# Mutating a minibinder against a Planctomycetaceae SRPBCC protein

Target, an SRPBCC family protein from a Planctomycetaceae bacterium: MEEQVLTVKASPERVYAFFSRPEQLSQAMASIEHCELLPGGKVRWVLEEKVDQGIRFRGDYIVAYDGDGAEHVSWRSVEGNMRNDGDVWIKSLPGGGSEVRYRESVEPELPITPLMARLIKPLVARELRREIIQFLERVRDHLSN

Starting minibinder, 81 residues: DDDDDDDDLEEAFREIRRLYFGDPDDELDFEEFQRRNARKFRLIISLLRSDPDSERRERDLDLLRLFLRFYARFYRFLFFF

The two are predicted to dock like this:
């Protein structure tokens, strides 16, 4: 799990729309093949196939999006080959712009032991933090209108 | 910080792939990789527990650390980036 705070120039309304609409979110994501809106606020994310050292993976999973219309967007895993949960909290800033608090947790569906999970946790957390920071830099750039 | 460490690490990753998971030209999907990785992990842990001699144990611990780093590399598959 990783949490970051950033400041963007966009209004809170624009930030909320960005994080609650998959067609806007996908514009800041480099690895999305497509997304599909489903009933009940659900979204199916299909990632580009990735290959490394002859090991290949295509993320294909469903999350349920929920939000209050203004200040909080969340997504929670429903099914698929990944678990991805997160939250965005949005606060208006004096003088314009928004403060965005971003939280994400990503876990594969893995048949690993509790010991192995404990040993890899710090390595995974470091990689997740780096990727989230890079993603949020792209989000800031996207919302710099 | 040693410039040769990155090249040594990538070569070690290629060797782990070939030795423990087969030729990389024979691709694996991630689910099969996960199953094989879990079996390899359990084997390494079993060896460490059954032979606590310091010389062999040190080499087995280094292998475990490298194996965990290799596995953790593939968590990047799961990120939106």
């Amino acid at each position: 799990m990783e949490e970051q705070v950033l400041t963007v120039k966009a209004s809170p309304e624009r930030v909320y729309a960005f994080f609650s609409r998959p067609e806007q979110l996908s514009q800041a994501m480099a690895s999305i093949e497509h997304c599909e809106l489903l009933p009940g606020g659900k979204v199916r994310w299909v990632l580009e196939e990735k290959v490394d050292q002859g090991i290949r993976f295509r993320g294909d999973y469903i999350v349920a999006y929920d939000g209050d219309g203004a200040e909080h967007v969340s997504w929670r895993s429903v099914e698929g080959n990944m678990r991805n949960d997160g939250d965005v909290w949005i606060k208006s800033l004096p003088g314009g712009g928004s403060e965005v608090r971003y939280r994400e947790s990503v876990e594969p569906e893995l048949p690993i032991t509790p010991l192995m999970a404990r040993l890899i946790k710090p390595l995974v957390a470091r990689e997740l933090r780096r990727e989230i920071i890079q993603f949020l830099e792209r989000v800031r750039d996207h919302l710099s209108n | 910080d040693d410039d040769d460490d990155d090249d040594d690490l990538e070569e070690a990753f290629r060797e782990i792939r070939r030795l423990y998971f087969g030729d990389p030209d024979d691709e694996l999907d991630f689910e099969e990789f996960q199953r094989r990785n879990a079996r390899k992990f359990r084997l390494i842990i079993s060896l460490l527990r059954s032979d606590p001699d310091s010389e062999r144990r040190e080499r087995d611990l280094d292998l475990l650390r490298l194996f965990l780093r290799f596995y953790a590399r593939f968590y990047r598959f799961l990120f939106f980036f």

The binder's second and third helices lay against a hydrophobic target surface running from Pro108 to Val124. A binder loop paired with the target backbone at Gly54 and Arg56, and the aromatic tail reached toward Met29, Leu47 and Tyr61. All structures and binding outcomes here were computed, and none was measured.

Below, mutated residues belong to the binder and their contact partners to the target. The parent sequence is the best design up to that point.

## 1. E31R and R73H

Glu31, in helix 2, had no stable partner, while Arg73, in helix 3, formed a salt bridge with Asp52. Predicted binding was much stronger, and this variant became the parent sequence. Arg31 paired with Glu109, packed against Phe57 and hydrogen-bonded to the Asn81 backbone; His73 held Asp52 through a hydrogen bond. Replacing an acid with a base near Glu109 probably helped, though neither mutation was tested alone.

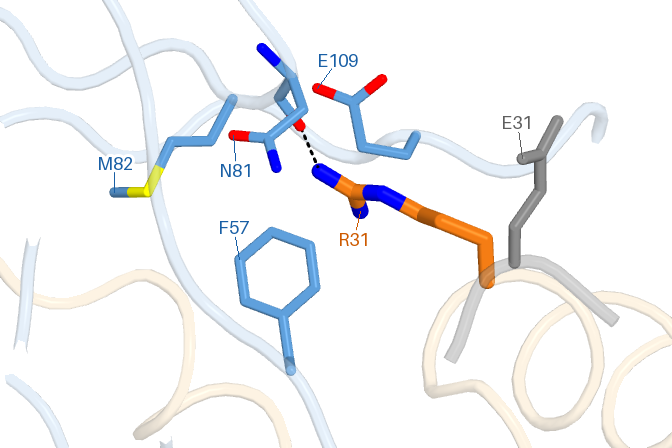
E31R with the old side chain gray, the new one orange, and the target's Phe57, Asn81 and Glu109 blue. Here and below, any dashes link polar atoms that lie close in one sampled model; a bond that most other predictions lack is treated as absent in the text.

## 2. D29S and A38Q

Loop residue Asp29 grazed Arg56, and Ala38, in helix 2, just reached Met116. The pair was predicted to be beneficial and was carried forward. Ser29 remained peripheral, but Gln38 hydrogen-bonded to the Pro111 backbone and lay against Ile112 and Met116. Glutamine's length and amide plausibly suited this mix of exposed backbone and nonpolar surface.

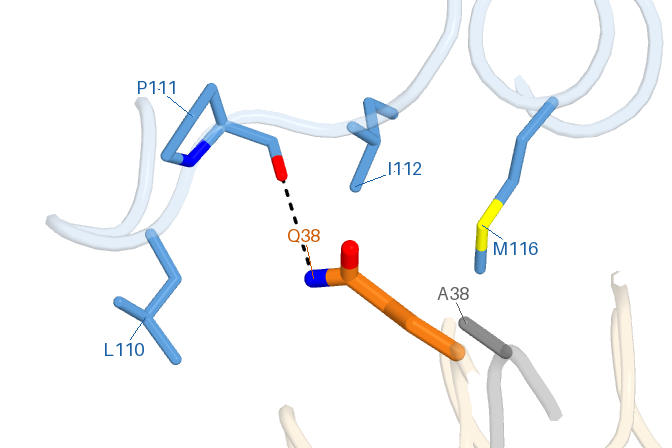
A38Q beside the target's Pro111, Ile112 and Met116.

## 3. F30Y, Q38R and R49F

Along helix 2, Phe30 contacted Phe57, Pro108 and the Arg56 backbone, Gln38 held the Pro111 backbone, and Arg49 brushed Leu115. Predicted affinity fell sharply. No reliable complex emerged, so a buried hydroxyl at position 30 or an ill-fitting arginine at 38 could only be suspected.

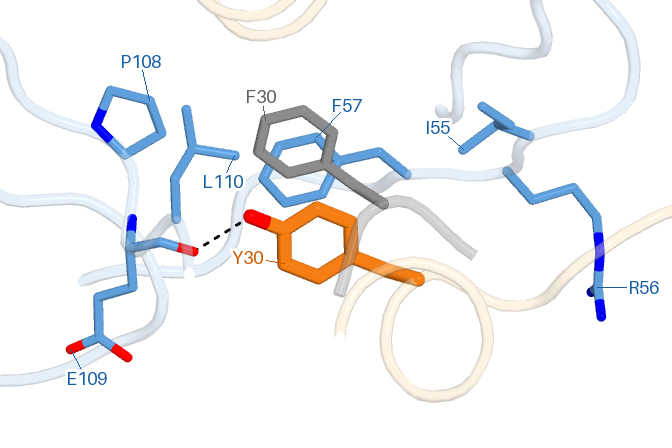
F30Y near the target's Ile55, Phe57 and Pro108.

## 4. D2H and L78V

Asp2 had no lasting contact, whereas Leu78, ending helix 3, sat among Phe57, Met82, Val106, Glu107 and Pro108. The mutations were predicted to be strongly deleterious. His2 stayed free, the shorter Val78 no longer reached Glu107 or Pro108, and the binder's Arg31 lost its salt bridge. These modest changes did not fully explain so large a drop.

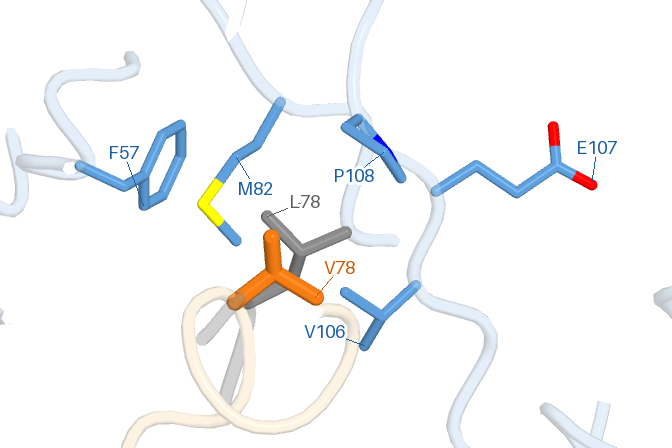
L78V among the target's Phe57, Met82, Val106 and Pro108.

## 5. E10M and Y75M

Glu10, in helix 1, hydrogen-bonded to Gln53 but lay near the like-charged Asp52; Tyr75, in helix 3, rested on Pro108 and Val124. The change was predicted to be neutral, and the parent sequence stayed. Met10 only skimmed Gln53, while Met75 kept both of the tyrosine's partners, suggesting that a flexible nonpolar chain could substitute in this setting.

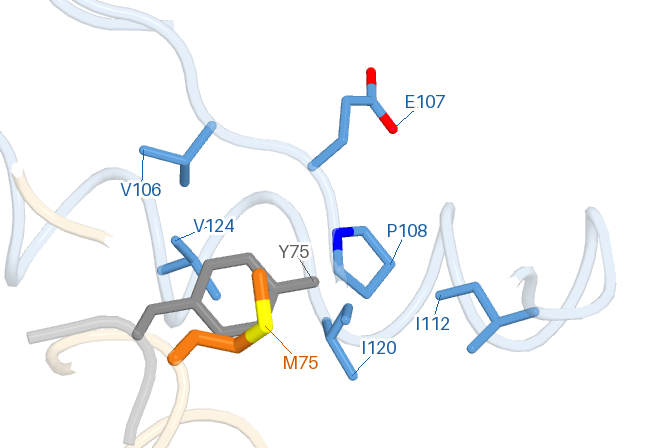
Y75M beside the target's Pro108 and Val124.

## 6. H73R, Y75M and F80P

His73 bonded to Asp52 and Tyr75 touched Pro108 and Val124. In the tail, Phe80 contacted Ile32, Trp45 and Leu47, with a backbone hydrogen bond to Ser31. Predicted binding was weaker. Arg73 regained its salt bridge, but Met75 traded Pro108 for Leu110, and Pro80 shifted to Met29 and Asn84. Removing both rings may have loosened the packing.

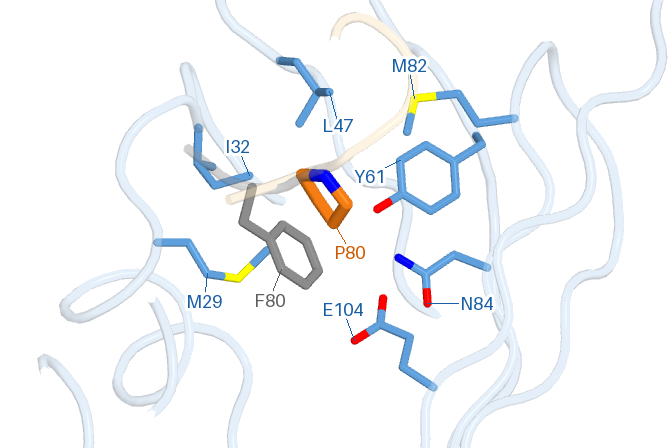
F80P near the target's Met29, Ile32, Leu47 and Asn84.

## 7. E27H, F41Q and R69K

Glu27 formed a salt bridge with Arg56, Phe41 covered Leu115, Met116 and Leu119, and Arg69 leaned on Leu123 near Arg126. This variant had far lower predicted affinity. Its placement was uncertain, but a polar amide on that hydrophobic helix and a lost charge pair were both plausible costs.

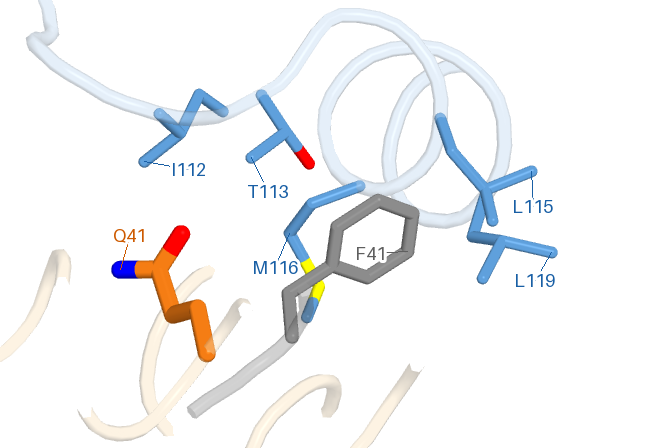
F41Q facing the target's Leu115, Met116 and Leu119.

## 8. F77L and F79M

Phe77, in helix 3, spanned Lys50, Val51, Asp52, Ile55 and Phe57. Phe79, in the tail, touched Glu104, Glu131 and Ile132 and made a backbone hydrogen bond to Lys50. Predicted binding weakened greatly. Leu77 retained only Lys50 and Asp52, and Met79 settled on Leu128 and Glu131. Leucine was perhaps too small to replace the ring.

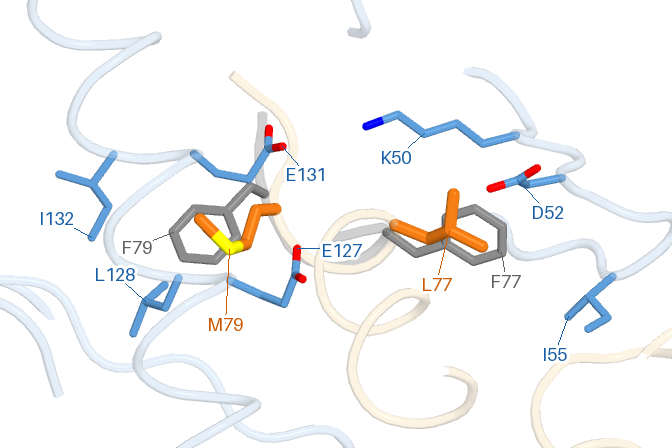
F77L and F79M with the target's Lys50, Ile55, Leu128 and Glu131.

## 9. L28D, Q34V and F77W

Leu28 paired with the backbone of Gly54 and Arg56, Gln34 lay on Pro108 and Leu110, and Phe77 covered the strand around Ile55. The combination was predicted to be highly deleterious. With no dependable binding geometry, the cause stayed open: tryptophan may have been too bulky, or aspartate may have disturbed the backbone pairing.

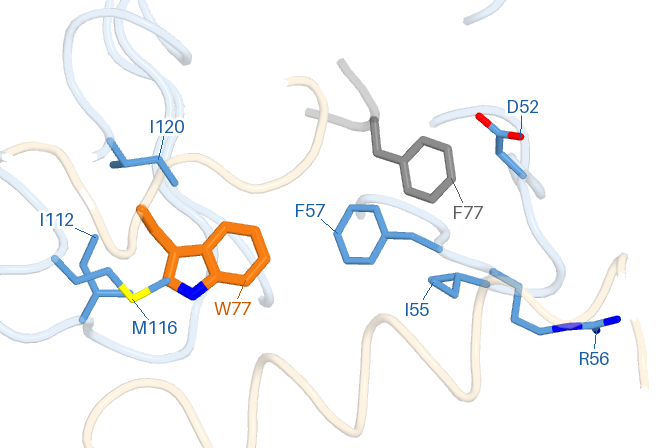
F77W, laid onto the earlier design's pose, near the target's Asp52, Ile55 and Phe57.

## 10. F79M and F80P

Phe79 faced Glu104, Glu131 and Ile132, and Phe80 faced Ile32, Trp45 and Leu47. Predicted affinity was essentially unchanged, so the parent sequence was retained. Met79 kept its predecessor's partners and added Val106 and Leu128; Pro80 touched Met29 and Ile32 and bonded to the Ser31 backbone. Methionine's wider reach may have offset the lost ring at position 80.

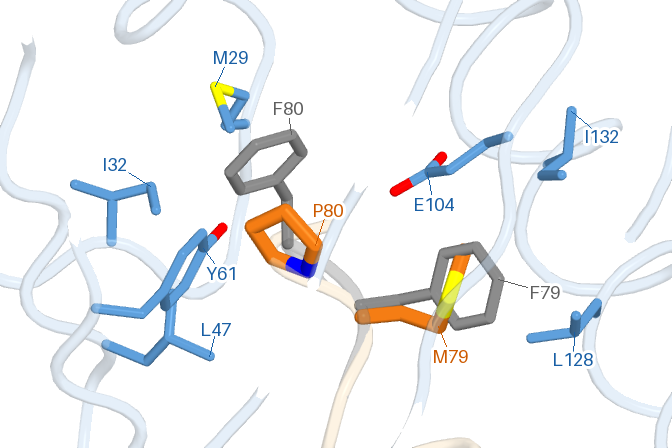
F79M and F80P with the target's Met29, Ile32, Glu104 and Leu128.

## 11. Y75M and F80P

Tyr75 again started on Pro108 and Val124, and Phe80 on Ile32, Trp45 and Leu47. Together the mutations were predicted to be deleterious. Met75 left Pro108 for Leu110, and Pro80 moved to Met82 and Asn84. This echoed variant 6 without H73R. Each mutation had appeared in a neutral variant, so their costs probably depended on what accompanied them.

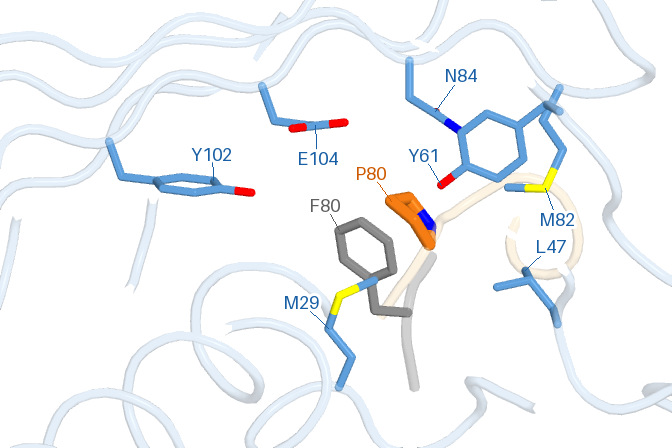
F80P near the target's Leu47, Met82 and Asn84.

## 12. Q38R, I45V and F81L

Gln38 engaged Pro111, Ile112 and Met116, Ile45 touched Leu115, and the terminal Phe81 rested on Phe135. Predicted binding was much weaker. Neither Arg38 nor Val45 held a stable contact, and Leu81 only brushed Ser31 and Leu47. Helix 2 and the tail both appeared to have lost their grip.

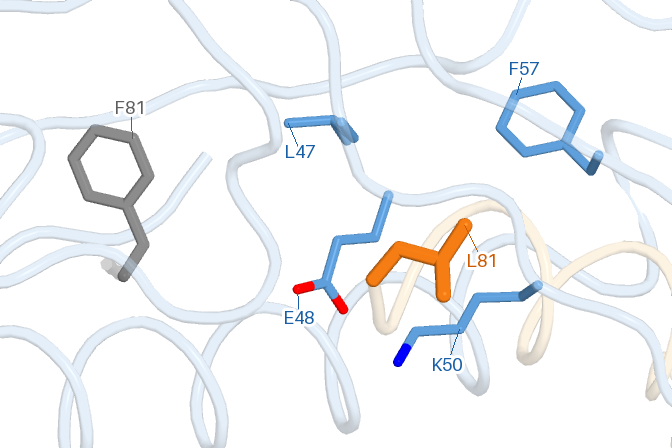
F81L, with the old binder laid onto the new pose, near the target's Leu47, Lys50 and Phe57.

## 13. Y71I and A72W

In helix 3, Tyr71 contacted Ile112, Met116 and Ile120, while Ala72 nestled against Ile120, Leu123 and Val124. A large drop in affinity was predicted. The complex could not be modelled with confidence; tryptophan probably crowded a space that fitted alanine, and isoleucine may have underfilled the tyrosine's place.

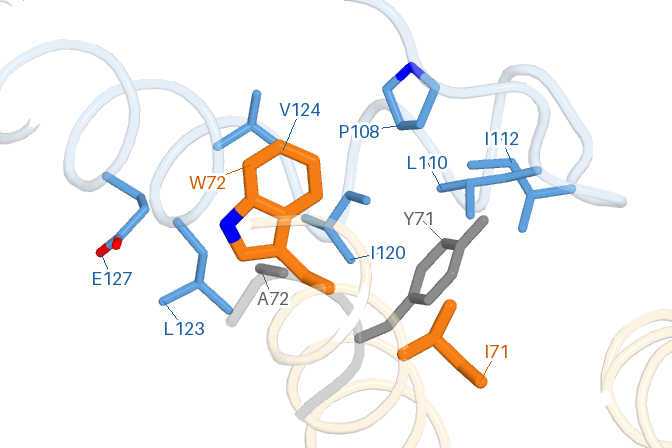
Y71I and A72W against the target's Ile112, Ile120, Leu123 and Val124.

## 14. P24S, A72N and Y75T

Loop residue Pro24 grazed Gln53 and Gly54, while Ala72 and Tyr75 met the nonpolar surface around Val124. This set was predicted to be strongly deleterious. No trustworthy arrangement was found, but asparagine and threonine would have brought polar groups to that surface, and both favor helices less than alanine does.

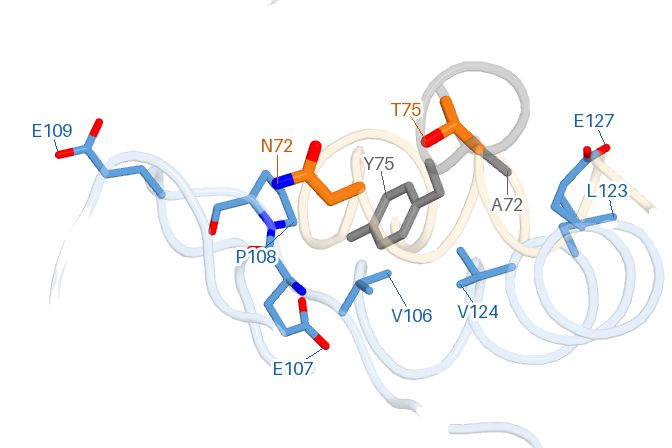
A72N and Y75T, laid onto the earlier design's pose, near the target's Pro108, Leu123 and Val124.

## 15. L9E, L28I and F79M

Leu9, in helix 1, had no stable partner, Leu28 paired with the Gly54 and Arg56 backbone, and Phe79 touched Glu104, Glu131 and Ile132. Predicted affinity was higher, making this the new parent sequence. Glu9 formed a salt bridge with Arg126 despite the nearby Glu127, Ile28 kept the pairing and added Ile55, and Met79 gained Leu128. Any of these could have contributed.

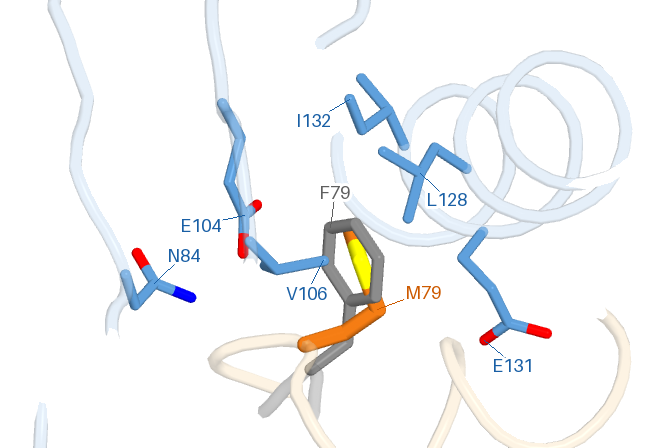
F79M among the target's Glu104, Leu128, Glu131 and Ile132.

## 16. F77L and F80P

Phe77 covered its usual strand surface and now made a backbone hydrogen bond to Lys50; Phe80 contacted Leu25, Ile32, Trp45 and Glu104. Predicted binding was weaker. Leu77 touched only Lys50 and Phe57, and Pro80 moved to Met29 and Leu47. Since proline had been tolerated beside Met79 in variant 10, suspicion fell mainly on position 77.

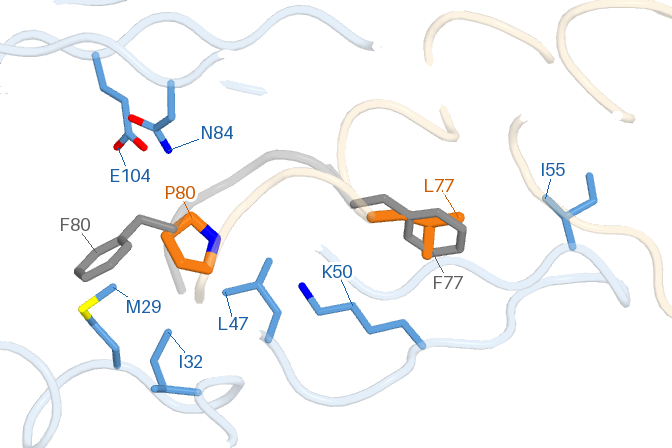
F77L and F80P with the target's Met29, Leu47, Lys50 and Ile55.

## 17. D26N and L78V

Loop residue Asp26 skimmed Gly54, and Leu78 occupied the pocket lined by Phe57, Met82, Val106 and Pro108. The pair was predicted to be neutral and was not carried forward. Asn26 had no lasting contact. Unlike in variant 4, Val78 still reached Pro108, and it kept a backbone hydrogen bond to Asn84, so valine's fit seemed to depend on the surrounding sequence.

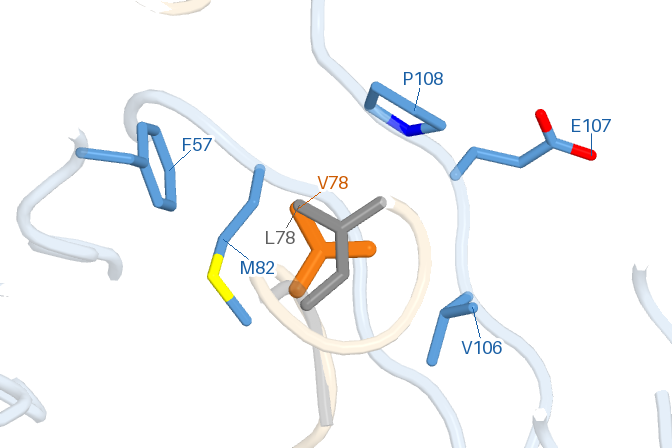
L78V with the target's Phe57, Val106 and Pro108.

## 18. R35L, D51A and F77L

Arg35, in helix 2, brushed Leu110, Asp51 had no stable partner, and Phe77 lay across the strand surface from Lys50 to Phe57. Predicted affinity was lower. Leu35 packed against Leu110 and Ala51 stayed free, but Leu77 again lost Val51 and Ile55. That loss, shared by every F77L variant, was the likeliest cause.

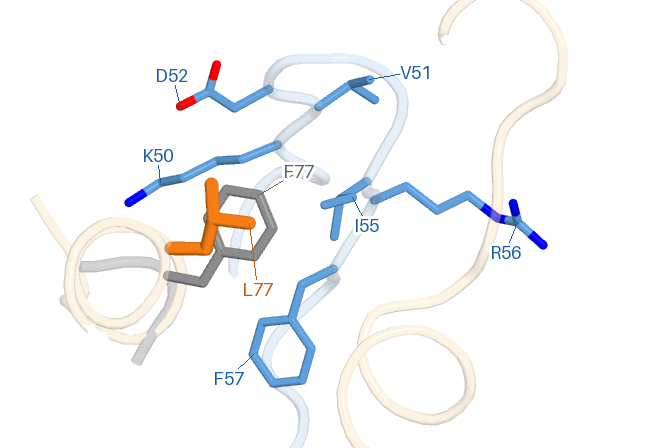
F77L beside the target's Lys50, Val51, Ile55 and Phe57.

## What this target wants from a binder

Variant 15 was the best design, with a confidently modelled interface and much stronger predicted binding than the start. It carried L9E, L28I, D29S, E31R, A38Q, R73H and F79M.

Final sequence: DDDDDDDDEEEAFREIRRLYFGDPDDEISFREFQRRNQRKFRLIISLLRSDPDSERRERDLDLLRLFLRFYAHFYRFLMFF

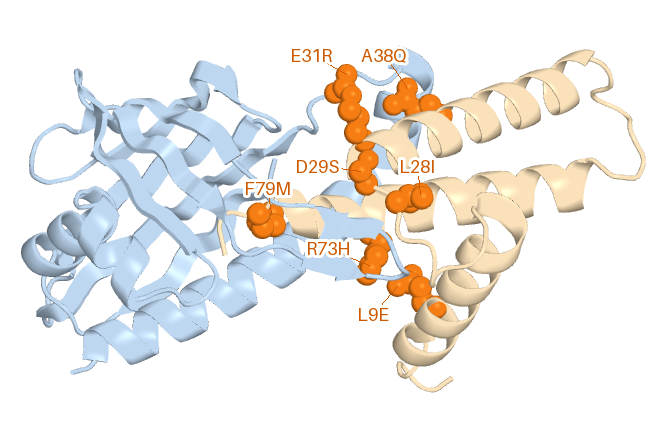
The final complex, with the target pale blue, the binder pale orange and side chains that differ from the start as orange spheres.

The predictions favored a hydrophobic core: binder Phe41, Tyr71, a small Ala72 and Tyr75 against the target's Pro108 to Val124 surface, and Phe30 and Phe77 against its Ile55 and Phe57. Binder positions 78 to 81 suited nonpolar side chains, with methionine accommodated at 79, while positions 28 and 30 supplied backbone pairing.

Around that core, the favored designs matched polar partners, with binder Arg31 at target Glu109, Gln38 at the Pro111 backbone, Glu9 at Arg126 and His73 at Asp52.

Although mutations were never tested singly, the predictions argued against leucine or tryptophan at binder position 77, arginine at 38, a polar residue at 41, and bulky or polar residues at 72. Met75, Val78 and Pro80 were tolerated only in some combinations.